Q: The target is an RNA polymerase alpha subunit C-terminal domain-containing protein from an uncultured Caudovirales phage: MKKITEKEYQNALSICLAYQVQIENEISSINKSSNQILLIDLLGNGEFSPRFFNSLCQKLDLVTLFDLFQLNRKQILGIRGCGKYTLYEFDKLKEKYK

The starting binder is an antibody Fv, numbered sequentially along each chain: VH: DVQLQESGPSLVKPSQTLSLTCSVTGDVSKVNSASWIRKFPGNRLEYMGYVLYFAPPVYNPSLKSRISITRDTSKNQYYLDLNSVTTEDTATYYCANRRMEYWGQGTLVTVSA VL: DIVLTQSPATLSVTPGNSVSLSCRASQSVSSGLHWYQQKSHESPRLLIKYATTLQSGIPSRFRGRGRGTRFRLSINSVETEDFGMYFCQQRFSFPDTFGGGTKLEIK

In silico complex, binder last:
Amino acid sequence: MKKITEKEYQNALSICLAYQVQIENEISSINKSSNQILLIDLLGNGEFSPRFFNSLCQKLDLVTLFDLFQLNRKQILGIRGCGKYTLYEFDKLKEKYK
Amino acid sequence: DVQLQESGPSLVKPSQTLSLTCSVTGDVSKVNSASWIRKFPGNRLEYMGYVLYFAPPVYNPSLKSRISITRDTSKNQYYLDLNSVTTEDTATYYCANRRMEYWGQGTLVTVSA
Amino acid sequence: DIVLTQSPATLSVTPGNSVSLSCRASQSVSSGLHWYQQKSHESPRLLIKYATTLQSGIPSRFRGRGRGTRFRLSINSVETEDFGMYFCQQRFSFPDTFGGGTKLEIK
């Protein structure tokens, strides 16, 4: 087996600490009102694709996650340019931000 | 191009209901929402609330149950009702889309006995 | 509600010079700050969305900077058409709130 270097150990420890911070931030985000979550920030964090943002969020004049969650899945499928991948991204957001 | 235009009375008596219409013309497909914003004397702006075409309206809590925002999609119109007005409701009223990229030209409403 | 404080209240400038307007939030608004221009007898016009993004149709001499609580709007080489009121707006925490404005006037 390959020996683990001190640098590899410190990098792994740094990743573990960063992951703990990420989890704490995600829990805090889940406790926020969806009125305090901007769709542009979620785009910037890679939570959904630019296509999702342009073809759904901007097309319908949405600003916040609360605005987005007023839609149901049938309404999304009725929008031109929105299909199964758009629903996949929507469902992923719904699960993460219940 | 798309245009928004506010219309309604310029003078309203205290205790009455202020009623305004926002009409969307031109490429109406570019506007799927309405926000109402007012500008008081002295340059103070207030976001009153908004409605998306597929959802109930959302209101600024400062206006409590006095405000109603509605729509008629067949007419491409959005409406603002503000009940029980006082002189403190004197302002220029604007409609805009939710993202506030398109604005009407505004209408001055004076509340006076 | 999040309070936005704009400074200065009035800014006098000779056309051709550059200026910077300030907007400070009472708490973090992340990138959720927009800038508007309003000339006399006109409705507000969106200049900058989400702190840094130039709205379509707005000249590139306008530039937004900032994140969190401190924001600036810069205008490089002010033109005569730029005089008027400038407002910041936060869209991070409903209800949206606006700053008190900065008047840009000819020196």

Where do they meet?

A: On a stretch of target helices and loops that mixes acidic and hydrophobic residues. The heavy chain sits against the target's Asp61, Asp67 and nearby leucines, and the light chain against its Gln36, Leu38, Ile40 and Asp41. Every structure and effect here is a computed prediction, not a measurement. Binder residues are marked heavy or light, and unmarked ones are the target's. Each trial starts from the best design so far, called the template.

Q: Is changing heavy tyrosine 50 to threonine, light arginine 91 to aspartate and light phenylalanine 92 to tryptophan likely to hurt the interaction?

A: Yes, it likely hurts a great deal. In the template, heavy Tyr50 hydrogen-bonds to Asp67, light Arg91 grazes Leu38 and Val63, and light Phe92 rests on Leu38. Threonine may be too short to reach Asp67, but the variant cannot be placed reliably, so the cause stays open.

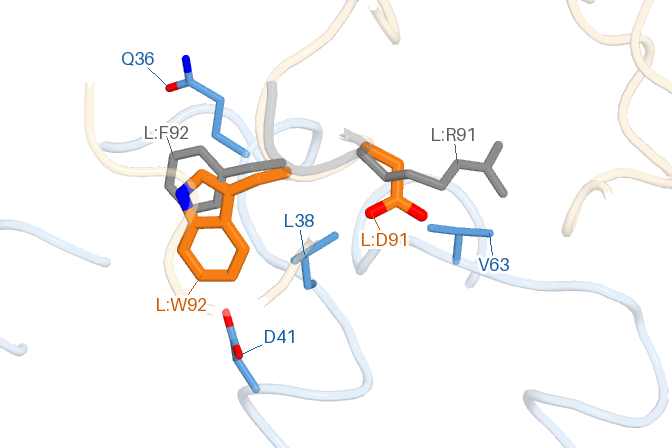
Light phenylalanine 92 to tryptophan and light arginine 91 to aspartate, overlaid on the template's pose, with old side chains gray, new ones orange, and target Gln36, Leu38, Asp41 and Val63 blue. Only one of the repeated predictions is pictured each time, with dashes for its possible hydrogen bonds; only those that persist from model to model count as bonds in the text.

Q: Is weaker binding predicted with heavy leucine 52 to phenylalanine, heavy arginine 98 to proline and light serine 93 to tyrosine?

A: Yes, far weaker binding is predicted, and no dependable pose emerges. Heavy Leu52 ordinarily lies against Leu62 and Asp67, heavy Arg98 forms a salt bridge with Asp67, and light Ser93 hydrogen-bonds to Gln36. Proline cannot supply that salt bridge, though any of the three changes could contribute.

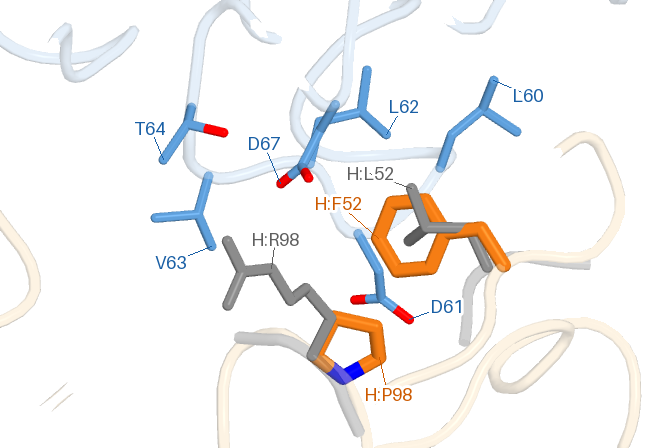
Heavy leucine 52 to phenylalanine and heavy arginine 98 to proline, overlaid on the template's pose near target Asp61, Leu62 and Asp67.

Q: Up, down or flat: binding after heavy valine 31 to leucine and heavy arginine 98 to tyrosine?

A: Sharply down, by prediction. Again there is no trustworthy structure to inspect. Heavy Val31 only brushes Asp61, whereas heavy Arg98 contacts both Asp61 and Asp67, so losing its positive charge is the likelier explanation.

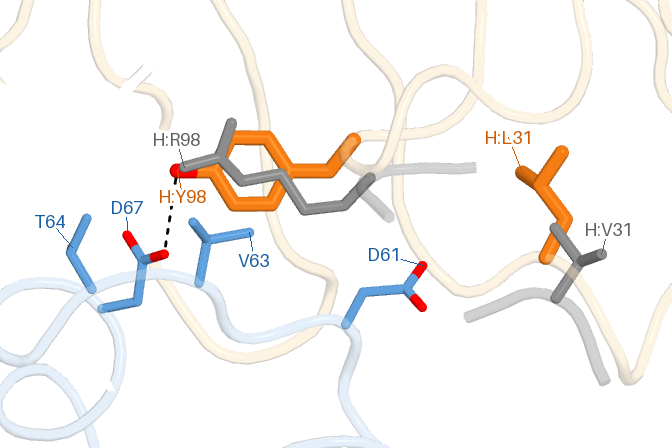
Heavy arginine 98 to tyrosine and heavy valine 31 to leucine, with target Asp61, Val63 and Asp67.

Q: Would you expect light serine 93 to threonine to destabilise the complex?

A: No, predicted stability stays about the same. The hydrogen bond to Gln36 fades to a glancing contact, which suggests that it contributes little. The template keeps its serine.

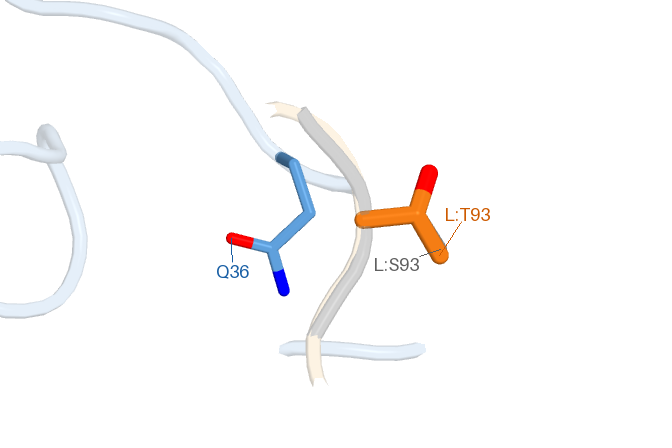
Light serine 93 to threonine, beside target Gln36.

Q: Is the interaction likely to be reinforced by light arginine 91 to leucine?

A: Yes, likely reinforced, and this becomes the template. Like the arginine, leucine only skims Leu38 and Val63, and it also brushes Thr64. An uncharged, oily side chain plausibly suits these largely nonpolar neighbours better. Light Arg67, in the framework, also gains a salt bridge with Asp41.

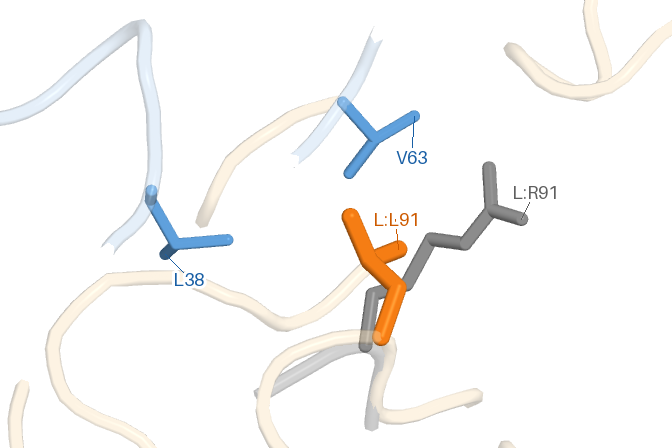
Light arginine 91 to leucine, beside target Leu38 and Val63.

Q: Are heavy proline 57 to glycine and light phenylalanine 92 to threonine likely to hurt the interaction?

A: No, they are predicted to help, and both join the template. Light Thr92 keeps the ring's contact with Leu38 and adds one with the polar Gln36. Heavy position 57 has no lasting contact either way, but glycine may relax the loop, where heavy Phe54 gains a backbone hydrogen bond to Gln75. Either change could be responsible.

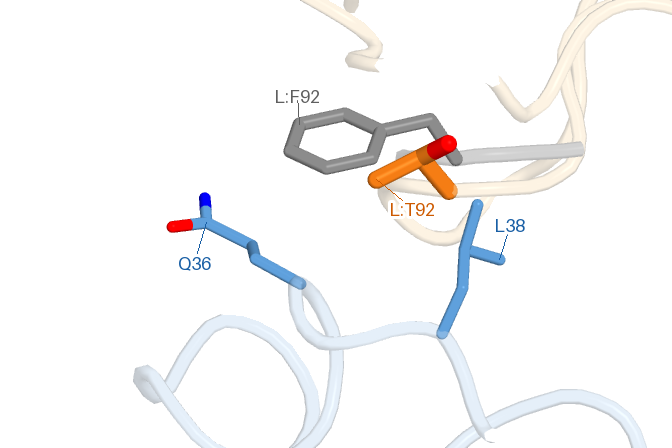
Light phenylalanine 92 to threonine, with target Gln36 and Leu38.

Q: Is weaker binding expected from heavy asparagine 32 to lysine, heavy arginine 99 to glycine and light phenylalanine 94 to asparagine?

A: No, comparable binding is expected, so the template stands. Heavy Lys32 stays against Leu60 but loses hydrogen bonds to Lys59 and Asp61. Heavy Gly99 gives up contact with Gln58 and a salt bridge with Asp61. However, its backbone and that of heavy Arg98 now hydrogen-bond to Asp61, perhaps compensating. Light position 94 hardly reaches Asn35 in either form.

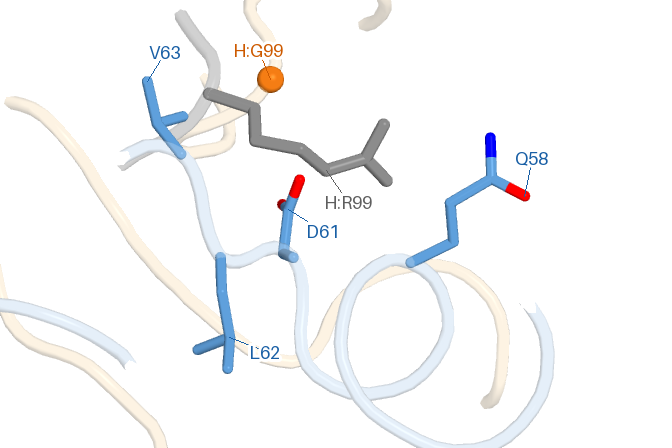
Heavy arginine 99 to glycine, near target Gln58 and Asp61.

Q: Up, down or flat: binding after heavy serine 33 to histidine?

A: Far down in the prediction. Serine hydrogen-bonds to Asp61, whereas histidine bonds to the backbone of Leu60. Heavy Asn32 also loses its bond to Asp61, and heavy Tyr50 its packing against Asp67. Although new contacts form elsewhere, the ring seems too bulky to leave its neighbours undisturbed.

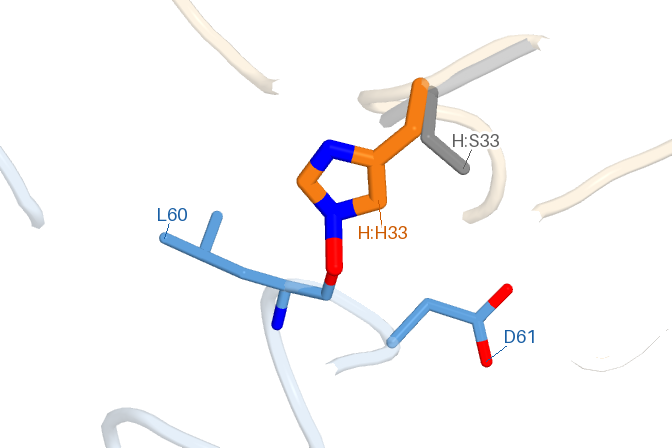
Heavy serine 33 to histidine, beside target Leu60 and Asp61.

Q: Would you expect heavy arginine 99 to threonine to destabilise the complex?

A: No, stability likely stays the same, and the template is kept. Threonine still lies against Asp61, without the salt bridge or the bond to Gln58. Asp61 also trades a hydrogen bond with heavy Asn97 for one with the backbone of heavy Ser33. This arginine looks dispensable despite its contacts.

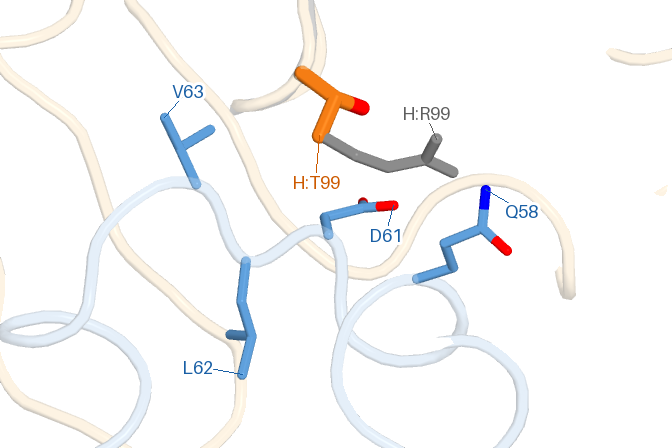
Heavy arginine 99 to threonine, near target Gln58 and Asp61.

Q: Is the interaction likely to be reinforced by heavy phenylalanine 54 to tyrosine, light threonine 92 to tyrosine and light phenylalanine 94 to asparagine?

A: No, likely undermined. Heavy Tyr54 gains a hydrogen bond to the backbone of Asp67 but loses Leu60 and the bond to Gln75. Light Tyr92 adds a bond to the backbone of Gln36, and light Asn94 loses a faint contact with Asn35. The new bonds may not repay burying a hydroxyl among leucines, though that change is not isolated.

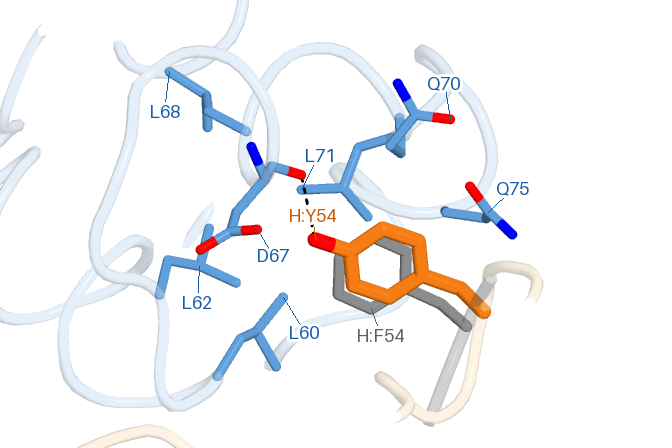
Heavy phenylalanine 54 to tyrosine, among target Leu60, Leu62, Asp67, Leu71 and Gln75.

Q: Are heavy tyrosine 53 to phenylalanine, heavy phenylalanine 54 to valine and light serine 31 to tyrosine likely to hurt?

A: Yes, the predicted loss is large. Heavy Val54 touches only Gln75, leaving the leucines that the ring covers, and heavy Phe53 loosens from Leu60. Asp41 loses both its hydrogen bond with light position 31 and its salt bridge with light Arg67. Damage on both chains probably adds up.

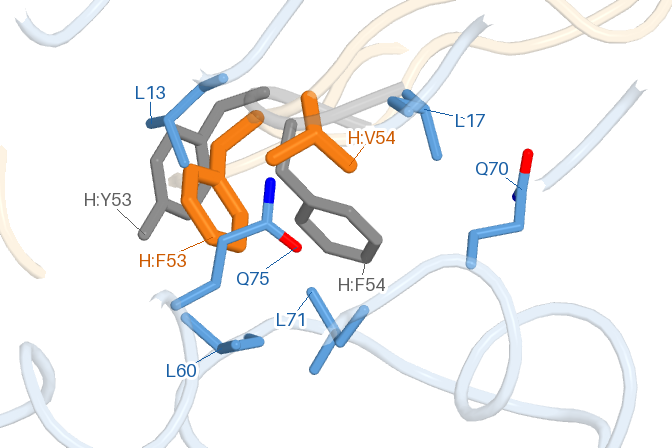
Heavy phenylalanine 54 to valine and heavy tyrosine 53 to phenylalanine, with target Leu60, Leu71 and Gln75.

Q: Is weaker binding predicted with light serine 30 to tryptophan and light glycine 32 to isoleucine?

A: Yes, much weaker binding is predicted. The tryptophan reaches Glu24, Ile30 and Lys32, and the isoleucine firms up a marginal contact with Leu38. But Asp41 loses its bonds to light positions 30, 31 and 67. Extra hydrophobic contact apparently cannot replace the polar partners around that carboxylate.

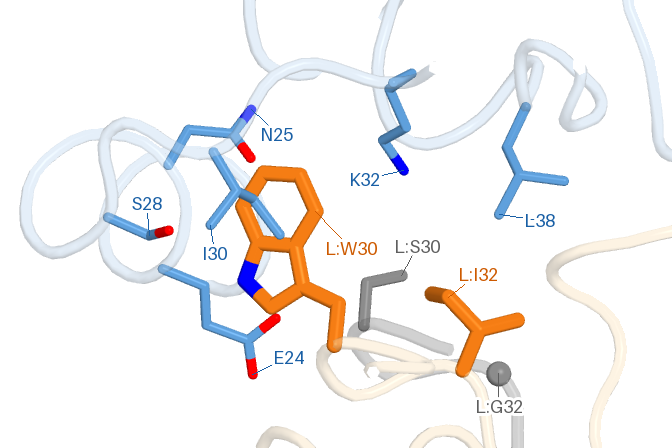
Light serine 30 to tryptophan and light glycine 32 to isoleucine, with target Glu24, Ile30, Lys32 and Leu38.

Q: Up, down or flat: binding after light serine 31 to threonine?

A: Flat, as modelled, so serine stays. Threonine retains a hydroxyl and the hydrogen bond to Asp41. The salt bridge from light Arg67 disappears at no clear cost, suggesting that it is optional.

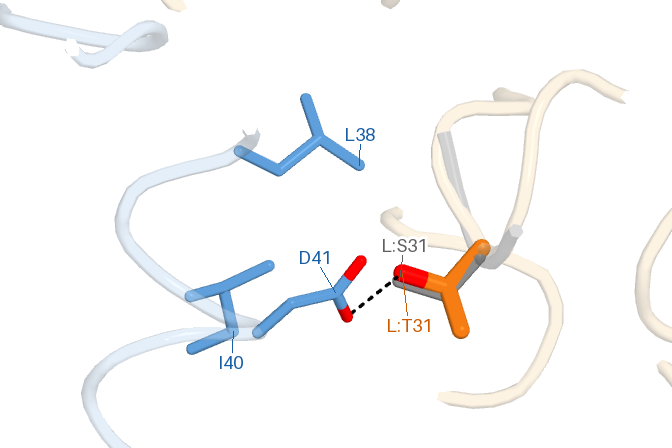
Light serine 31 to threonine, near target Leu38, Ile40 and Asp41.

Q: Would you expect heavy serine 33 to methionine, light tyrosine 50 to tryptophan and light proline 95 to leucine to destabilise the complex?

A: Yes, it is likely much less stable. Heavy Met33 leaves Asp61 for Leu62, and heavy Asn32 and heavy Tyr50 lose the same contacts as with histidine, which hints at crowding again. Light Trp50 keeps Leu38 and Ile40 and adds Val63, while light position 95 remains out of steady contact. Neither light change can be ruled out.

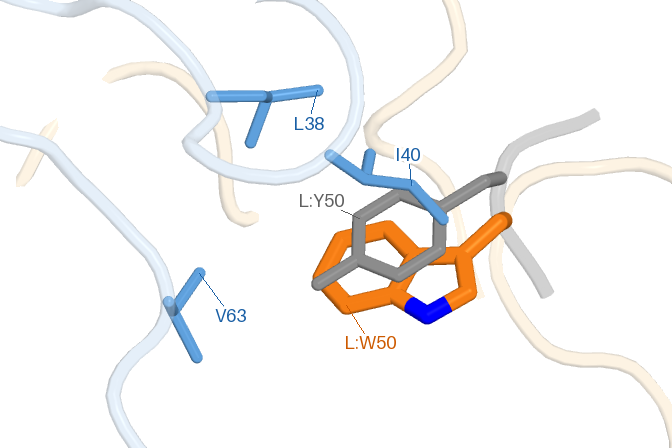
Light tyrosine 50 to tryptophan, with target Leu38, Ile40 and Val63.

Q: Is the interaction likely to be reinforced by heavy arginine 98 to leucine and light tyrosine 50 to leucine?

A: No, it is predicted to weaken. Heavy Leu98 still lies against Asp61 and Asp67 but offers them no charge. Light Leu50 scarcely reaches Ile40, where the tyrosine covers both Ile40 and Leu38. Both losses may matter.

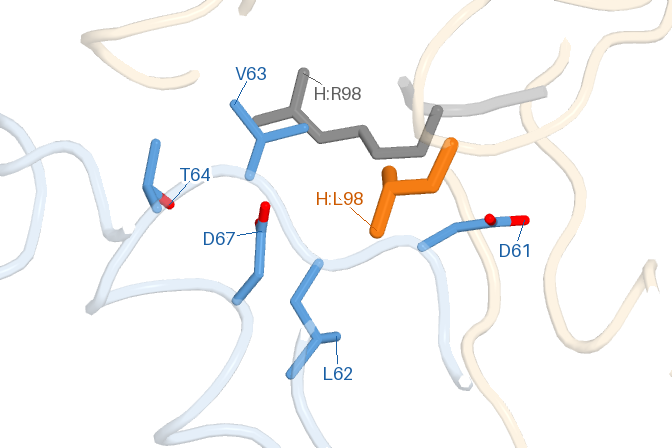
Heavy arginine 98 to leucine, with target Asp61, Leu62, Val63 and Asp67.

Q: Is heavy asparagine 32 to arginine likely to hurt the interaction?

A: No, it is predicted to stay about the same, leaving the template unchanged. Arginine keeps the Leu60 contact and the backbone bond to Asp61 but drops the bond to Lys59. Its charge finds no salt bridge, so merely being near an acid seems insufficient.

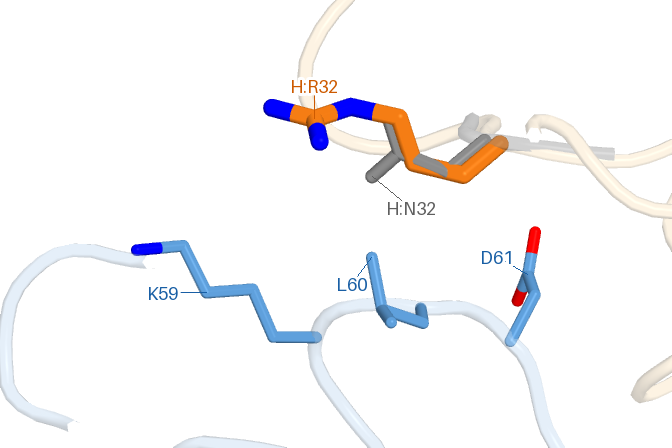
Heavy asparagine 32 to arginine, beside target Lys59, Leu60 and Asp61.

Q: Is weaker binding expected from heavy serine 33 to alanine, heavy alanine 55 to glycine and heavy arginine 99 to glycine?

A: No, better binding is predicted, and all three enter the template. Heavy Ala33 gives up a hydrogen bond to Asp61, and heavy Gly99 replaces the salt bridge there with a backbone bond. Heavy Gly55 eases off Gln70, which heavy Leu52 and heavy Pro56 now contact, while heavy Phe54 shifts from Leu60 towards Gln75. Smaller residues may let the loops settle better, but no single change can take the credit.

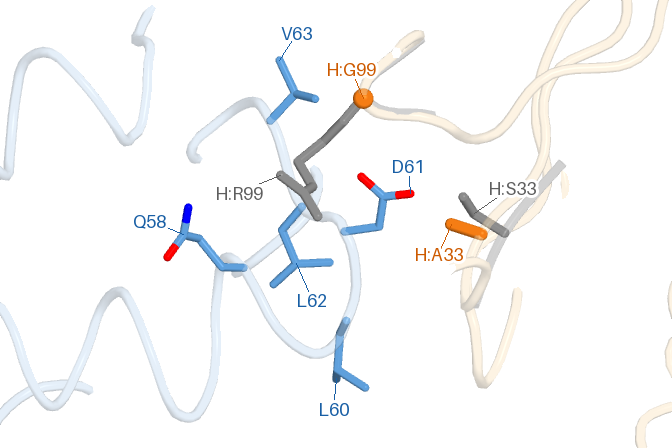
Heavy arginine 99 to glycine and heavy serine 33 to alanine, near target Gln58, Leu60 and Asp61.

Q: Up, down or flat: binding after heavy arginine 98 to leucine alone?

A: Steeply down, by prediction. Leucine still touches Asp61 but loses the backbone bond to it, the Val63 contact and the Asp67 salt bridge. Heavy Tyr50 and heavy Leu52 also stop packing against Asp67, so the arginine appears to hold this region together.

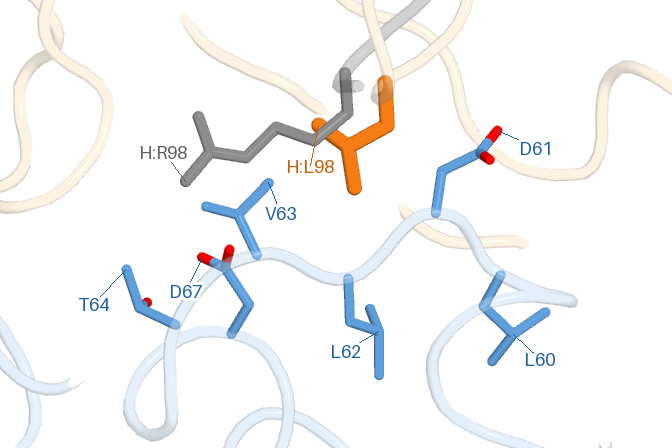
Heavy arginine 98 to leucine, with target Leu60, Asp61, Val63 and Asp67.

Q: Which design comes out best overall?

A: The one carrying light Leu91 and Thr92 with heavy Ala33, Gly55, Gly57 and Gly99. Its interface is confidently modelled, and it is predicted to bind far better than the start: VH: DVQLQESGPSLVKPSQTLSLTCSVTGDVSKVNAASWIRKFPGNRLEYMGYVLYFGPGVYNPSLKSRISITRDTSKNQYYLDLNSVTTEDTATYYCANRGMEYWGQGTLVTVSA VL: DIVLTQSPATLSVTPGNSVSLSCRASQSVSSGLHWYQQKSHESPRLLIKYATTLQSGIPSRFRGRGRGTRFRLSINSVETEDFGMYFCQQLTSFPDTFGGGTKLEIK

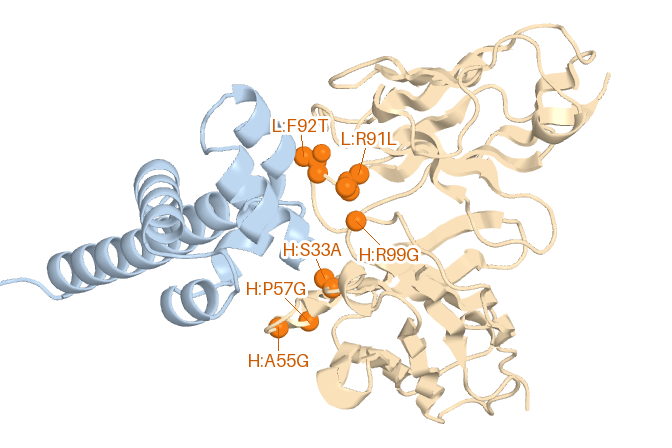
The final complex, with the target pale blue, the binder pale orange and side chains that differ from the start as orange spheres.

Q: What does this target want from a binder?

A: The predictions most clearly favour arginine at heavy 98, engaging Asp61, Val63 and Asp67, since every variant lacking it fares worse. Around Asp61 they favour a small residue at heavy 33 and accept glycine at heavy 99, whose backbone can supply the hydrogen bond. Near Leu38 and Val63, they prefer leucine to arginine at light 91.

With less certainty, because the changes come in groups, they favour tyrosine at heavy 50 for Asp67, phenylalanine at heavy 54 against Leu71, and tyrosine at light 50 over Leu38 and Ile40. The same goes for threonine at light 92 beside Gln36, and small hydroxyl-bearing residues at light 30 and 31 for Asp41.

They argue against bulk at heavy 33 or light 30 to 32, and against gaining hydrophobic contact at the expense of the polar partners of the target's aspartates.